User: The target is an ArsR/SmtB family transcription factor from Alphaproteobacteria: MRTPNHLVRELEADARAAADLLRVLANEHRLLVLCALRTGELSVGQLAERVGLSQSALSQHLARLRSDRIVSTRRQGQTIFYGIADPDALSLVEALAGVMQRRREGR
The starting design is an 83-residue minibinder: SAKEFIDEIEEVASKLQKKIDKAGEKGDIKKLKKLQDEVDEKMDKLEDKIEKSGNPSKKALEVAEDSYIDLKNAIYILLVQLQ

Co-folded model of the target and the binder:
């Protein structure tokens, strides 16, 4: 799909903010966390299983994503559930999945 | 003041984190479960103190919530790994 010209001009004007958003996503483990959250909320235990990270590493990535408001939390008893809070981040993860699929197929 | 609350939050959270780390190193599941309750108790008291201060700082409340989440996650992850 071709990006409209007015959107390209707006991206150029927002280059710093766009780069900052991409910088948060530019990490394999943070991408795996966001991929796991695409379809709904998960507890920290479910994320640990899916991503295969140490406790320390997972906590740091979740803290980074929460600090940048990419994910949010909901408390339920002794458990905290994470969900994607930024629809722009969700859109980027979905677009990236499409890009990577095309790269696999277009060789 | 907001700074005084933030300093207190960070001190309490640091002490709790040390207890969590020590219990995790020992594989002490019973202590980790007790620490879940201790985190709730101590962090709820700090949050109450901030809210009742007459001019509650949103910054201090945010720091308290961030510390609470980090502590609860640290315990929960250790419990999943040890059980």
């Amino acid at each position: 799909m071709r990006t409209p010209n007015h959107l390209v001009r707006e991206l150029e004007a927002d280059a710093r903010a766009a780069a900052d958003l991409l910088r948060v996503l530019a990490n394999e483990h943070r991408l795996l966390v966001l991929c796991a959250l695409r379809t709904g909320e998960l507890s920290v235990g479910q994320l640990a299983e899916r991503v295969g990270l140490s406790q320390s590493a997972l906590s740091q990535h979740l803290a980074r994503l929460r600090s940048d408001r990419i994910v949010s939390t909901r408390r339920q008893g002794q458990t905290i559930f994470y969900g994607i809070a930024d629809p722009d981040a969700l859109s980027l993860v979905e677009a990236l999945a499409g890009v990577m699929q095309r790269r696999r197929e277009g060789r | 003041s907001a700074k005084e609350f933030i300093d207190e939050i960070e001190e309490v959270a640091s002490k709790l984190q040390k207890k969590i780390d020590k219990a995790g190193e020992k594989g002490d599941i019973k202590k980790l479960k007790k620490l879940q309750d201790e985190v709730d108790e101590k962090m709820d008291k700090l949050e109450d103190k901030i809210e009742k201060s007459g001019n509650p700082s949103k910054k201090a409340l945010e720091v308290a919530e961030d510390s609470y989440i980090d502590l609860k996650n640290a315990i929960y992850i250790l419990l999943v790994q040890l059980q």
How does it sit?

Model: Mostly on its third helix. Binder I69, Y76 and I77 cover a patch that includes target V44, G45, Q55 and I80. Binder E62 and D66 pair with target R69 and R66, Y68 rests against target R75, and N73 hydrogen-bonds to target Y82. Binder K72 and, from helix 2, Q36 and D40 meet the target's loop residue Q78.

All structures here are computed, as is every judgment that binding rises, falls or holds. Each mutant is compared with the template, the best binder so far.

User: Does Q17M give the target a stronger partner than the template?

Model: No, a weaker one is predicted. Binder Q17, in helix 1, has no stable target contact, and the mutant cannot be placed reliably, so contacts don't explain the loss.

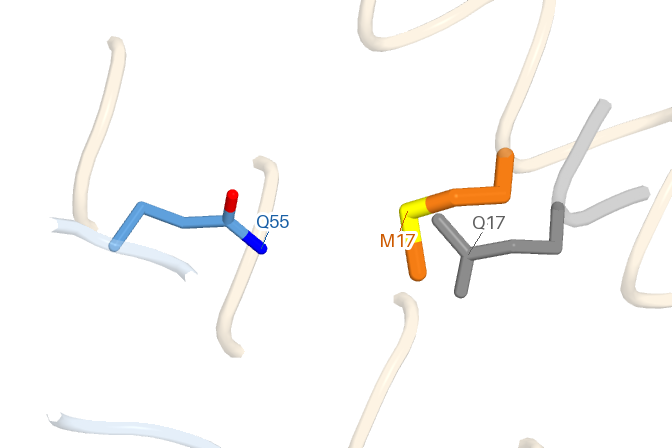
Q17M with target Q55, showing the old side chain in gray, the new in orange and the target in blue. Dashes in these pictures mark polar contacts in a single prediction; a bond that most other predictions lack is treated as absent in the text.

User: Does the E65G, K72G mutant gain or lose affinity?

Model: It is predicted to lose affinity. Binder E65 only grazes target R66 and R75, but K72 hydrogen-bonds to target Q78 and lies against I80. Glycines remove both side chains and may loosen helix 3, though the mutant's position is uncertain and neither substitution can be singled out.

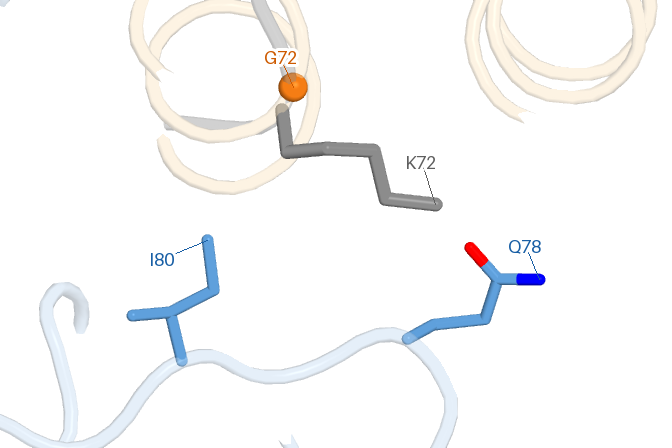
K72G, laid onto the earlier design's pose, with target Q78 and I80.

User: Is Y68M with L78F enhancing, neutral or detrimental?

Model: Detrimental, by prediction. Binder Y68 leans on target R75, while L78 just brushes target Q55. Losing the tyrosine may matter, but no dependable arrangement emerges to show it.

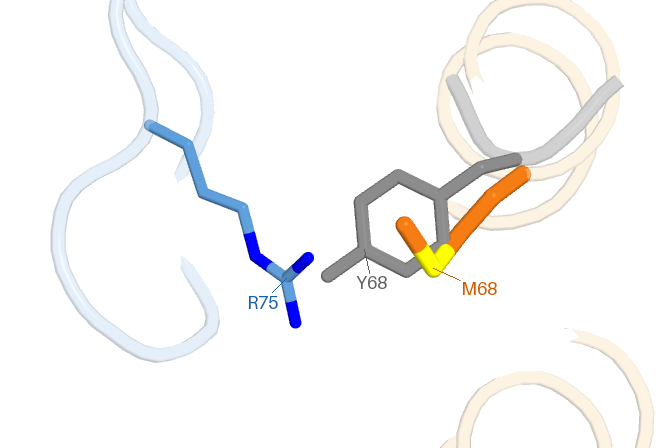
Y68M with target R75.

User: How would you categorise V80A?

Model: Affinity-reducing, as modelled. Binder V80 sits at the fringe of target G45. Alanine would cover less of it, but this mutant has no trustworthy placement to check that against.

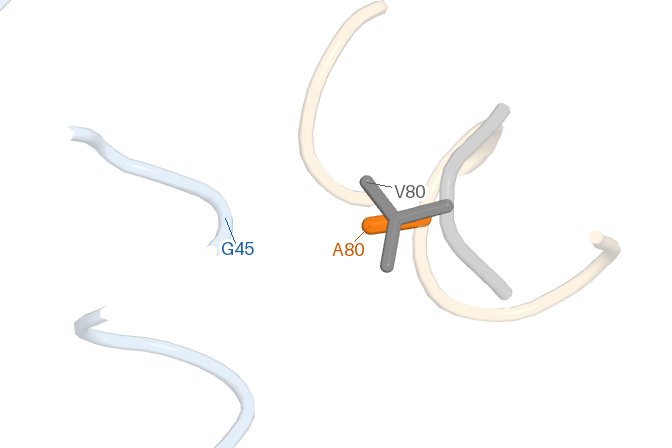
V80A with target G45.

User: Does Y76Q make a stronger partner?

Model: Yes, a far stronger one is predicted, and it becomes the template. Binder Y76 presses on target V44 and G45; glutamine keeps only V44. Binder I69 leaves target I80, but D70 gains a salt bridge to target R66, A74 reaches target Q55, and I77 reaches target A48. The bulky ring may have kept helix 3 from settling closely.

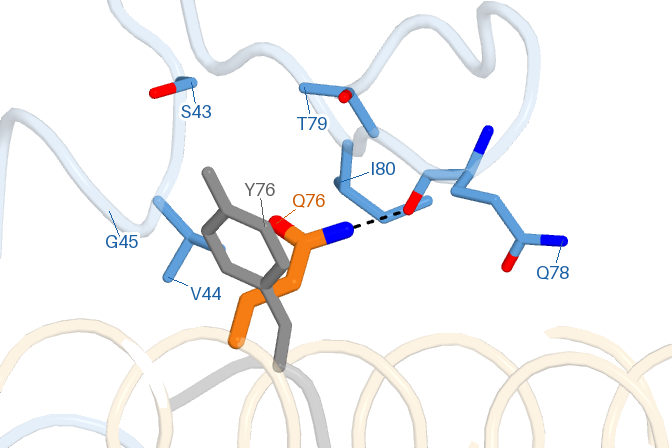
Y76Q with target V44, G45, Q78 and neighbours.

User: Does Y68E with I77M gain or lose affinity?

Model: It loses a great deal in the prediction. In this template, binder Y68 both touches and hydrogen-bonds to target R75; glutamate hardly reaches it, despite the opposite charge. Methionine keeps I77's contacts with target V44, A48 and Q55 but misses L58. The binder shifts, breaking its D70 salt bridge to target R66. Either substitution could be responsible.

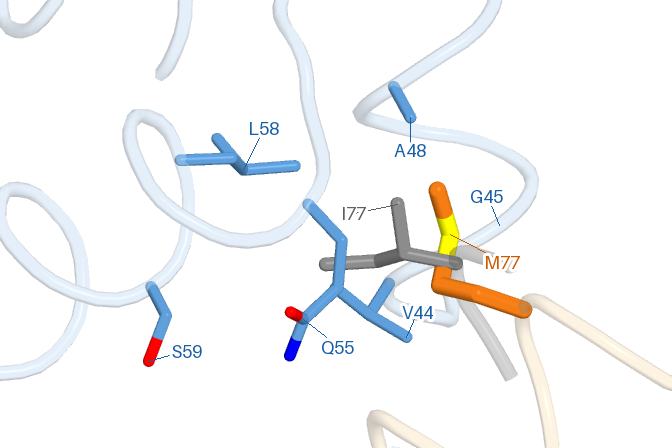
I77M with target V44, A48, Q55, L58 and neighbours.

User: Classify Q36M: enhancing, neutral or detrimental?

Model: Neutral, as computed, so the template stays. Methionine lies against target Q78 much as glutamine does, suggesting that this helix 2 position doesn't need an amide.

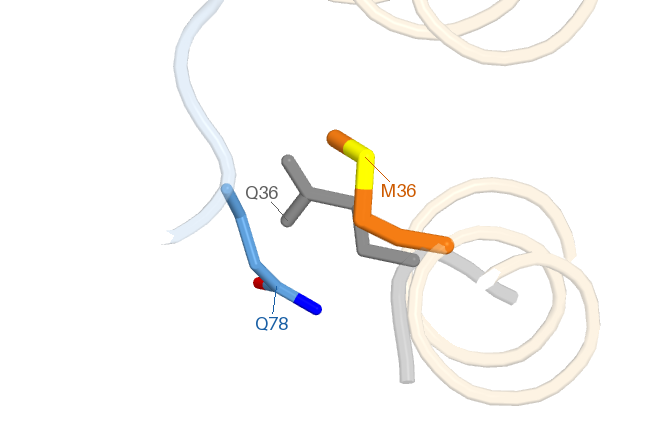
Q36M with target Q78.

User: Which category does A2E fall into?

Model: Affinity-neutral, by prediction, and it isn't kept. Neither residue holds a contact from this end of helix 1. Distant contacts reshuffle anyway, including a new salt bridge from binder D40 to target R75, so such changes alone are weak evidence.

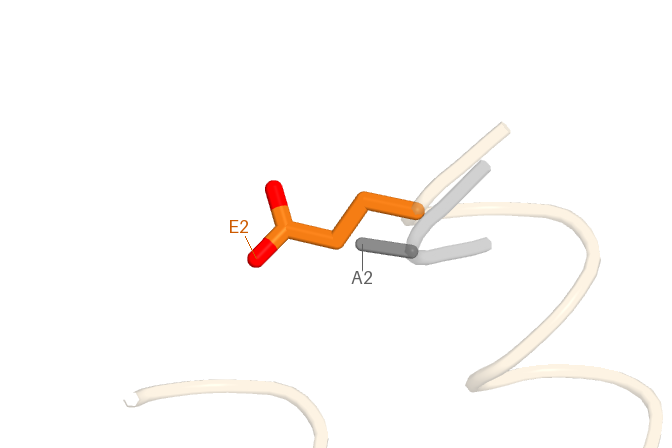
A2E, with no target residue close enough to draw.

User: Would D66E give the target a stronger partner?

Model: No, an equivalent one is expected, and aspartate stays. Either acid on the binder forms the salt bridge with target R66, so charge seems to matter more than length.

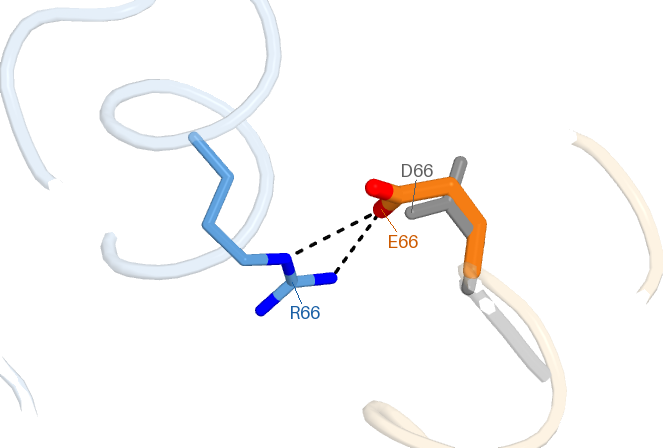
Binder D66E with target R66.

User: Is affinity gained or lost with Q36H and Y68F?

Model: Lost, according to the prediction. Histidine keeps the contact with target Q78 and adds a hydrogen bond to its backbone. Phenylalanine, lacking tyrosine's hydroxyl, lets go of target R75, and binder K72 ends up near that like charge. These costs may outweigh the new bond.

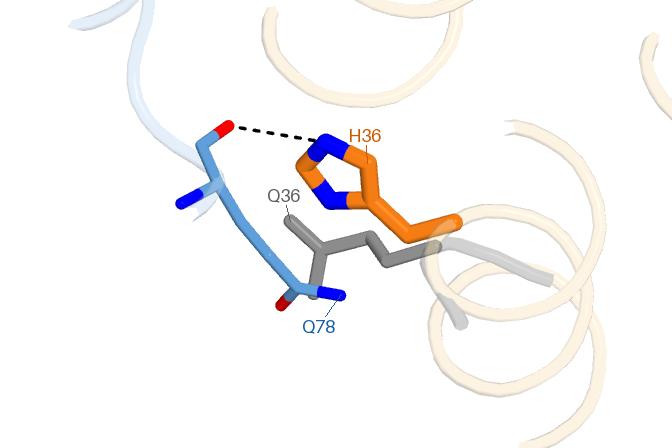
Q36H with target Q78.

User: How do you classify D66F with V80A?

Model: Detrimental to modelled affinity. Phenylalanine touches target R66 but cannot form aspartate's salt bridge. Binder V80 now spans target G45 and E49, and alanine reaches only G45. Both losses plausibly contribute.

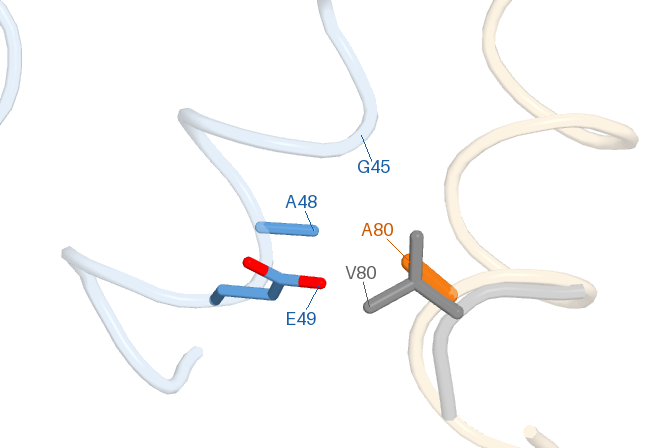
V80A with target G45, A48 and E49.

User: Categorise V80R.

Model: Affinity-reducing, in the prediction. Arginine keeps valine's contacts with target G45 and E49 and adds a salt bridge to E49, so the contacts don't account for it. Perhaps a compact side chain fits this spot better than a long, flexible one.

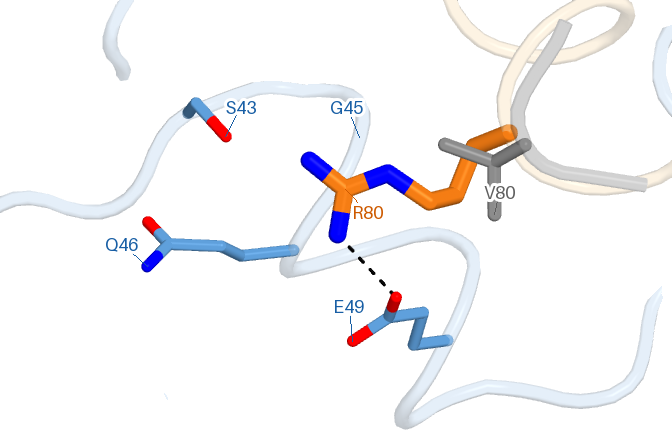
V80R with target G45, E49 and neighbours.

User: Do K72A and Q76D make a stronger partner?

Model: No, a far weaker one is predicted. Alanine gives up lysine's hydrogen bond and packing with target Q78. Aspartate stays on target V44 and gains hydrogen bonds to target S43 and the G45 backbone, but the binder shifts, and its I69 and A74 come away from target R66 and Q55. The shortened side chain, the new charge or both may be to blame.

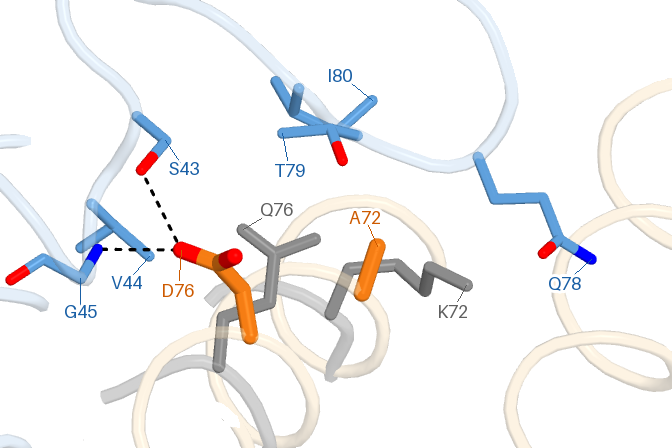
Q76D and K72A with target S43, V44, G45, Q78 and I80.

User: Does L78F gain or lose affinity?

Model: Neither; predicted affinity is conserved, and leucine stays. Both side chains rest on target Q55, so this edge apparently has room for a ring without rewarding it.

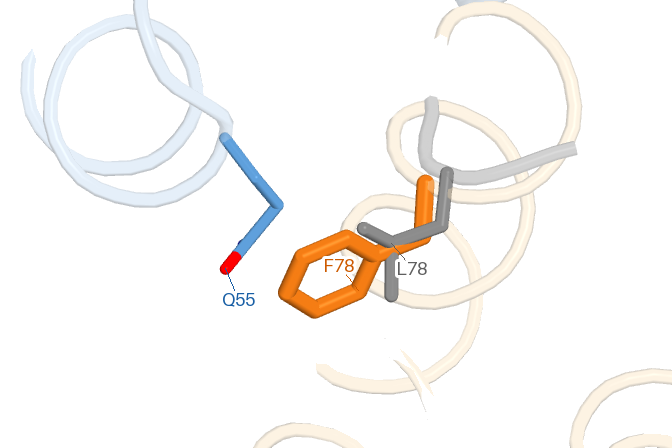
L78F with target Q55.

User: Is A74V enhancing, neutral or detrimental?

Model: Detrimental, as modelled. Valine meets target Q55 as alanine does, but binder Q36 and K72 no longer pack against target Q78. A branched side chain may crowd this close approach, and it also suits a helix less well.

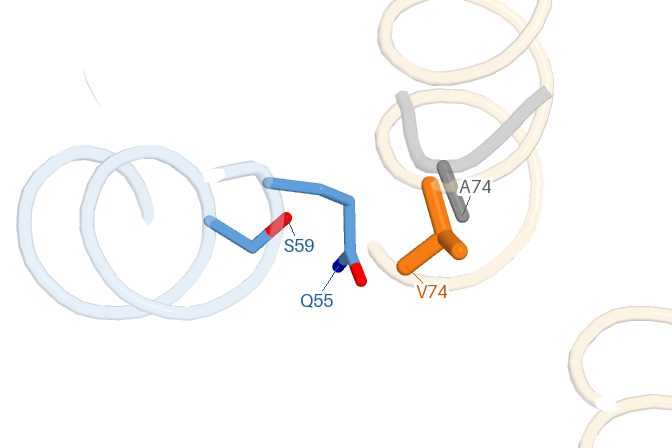
A74V with target Q55 and S59.

User: How would you categorise Y68F alone?

Model: Affinity-reducing, by computation. Removing just the hydroxyl costs both the hydrogen bond and the packing with target R75. That suggests the hydroxyl holds the ring there, and this substitution could explain the loss seen alongside Q36H.

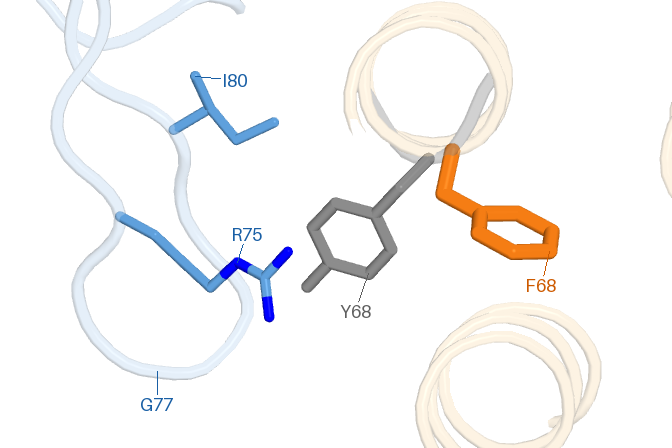
Y68F with target R75, G77 and I80.

User: Does K72M give a stronger partner?

Model: Yes, a stronger one is predicted, and it is the new template. Methionine drops lysine's hydrogen bond to target Q78 but still lies against it. Binder D40 and M43 engage target R75, while Y68 stops packing there. Those shifts also occur in poorer mutants, so the likelier benefit is removing a positive charge near target R75 while keeping a long side chain.

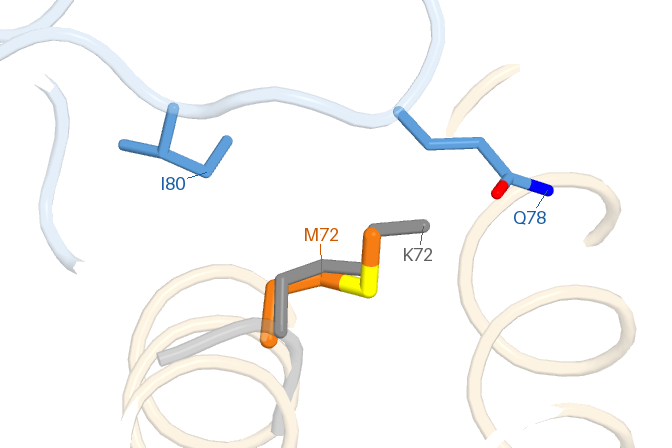
K72M with target Q78 and I80.

User: Does N73D with Q76N gain or lose affinity?

Model: It gains predicted affinity and becomes the template. Aspartate keeps N73's contacts with target V44 and Y82, including the Y82 hydrogen bond, and adds a salt bridge to target R66. Asparagine, like Q76 in the template, touches target V44 and bonds to the Q78 backbone. Binder Q36 loses a hydrogen bond to target Q78. The salt bridge is a plausible cause, but the substitutions aren't tested separately.

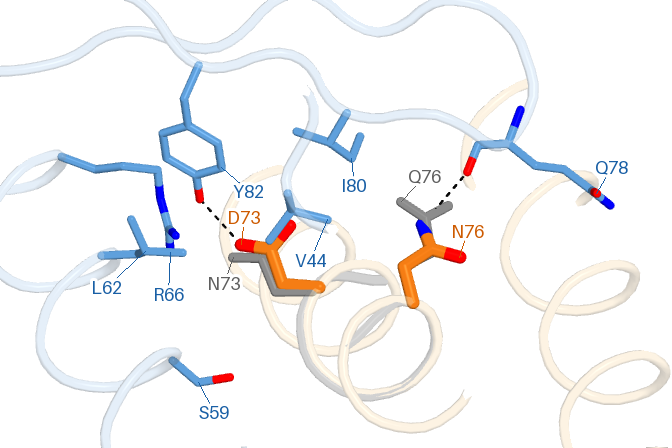
N73D and Q76N with target V44, R66, Q78, Y82 and neighbours.

User: Which design comes out best?

Model: That mutant, which carries K72M, N73D and Y76N relative to the start. It is predicted to bind far better than the starting design, with a confidently modelled interface.

Its sequence is: SAKEFIDEIEEVASKLQKKIDKAGEKGDIKKLKKLQDEVDEKMDKLEDKIEKSGNPSKKALEVAEDSYIDLMDAINILLVQLQ

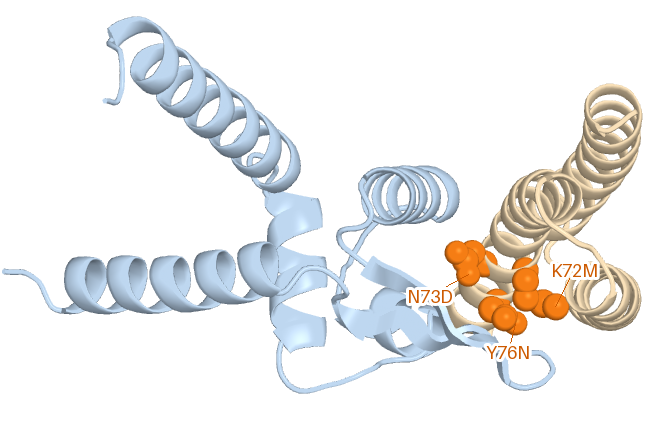
The final complex, with the target pale blue, the binder pale orange and side chains that differ from the start as orange spheres.

User: What does this target want from a binder?

Model: The predictions favor acids facing its arginines: binder D66, D70 and D73 around target R66, and D40, D44 and E47 around target R75. Glutamate also serves at binder position 66.

They favor close nonpolar packing too, with binder I77 against target V44, A48, Q55 and L58, a small A74 by target Q55, V80 over target G45 and E49, and an uncharged M72 on target I80. Binder position 76 does best with a neutral amide beside target V44 and the Q78 backbone. Binder Y68 is worth keeping, since every mutant replacing it fares worse, though it isn't among the final contacts. Positions 36 and 78 tolerate methionine and phenylalanine respectively.

The predictions disfavor tyrosine at binder position 76, valine at 74, and alanine or arginine at 80. Very short side chains at 72 and aspartate at 76 are also suspect, although they appear only in paired substitutions.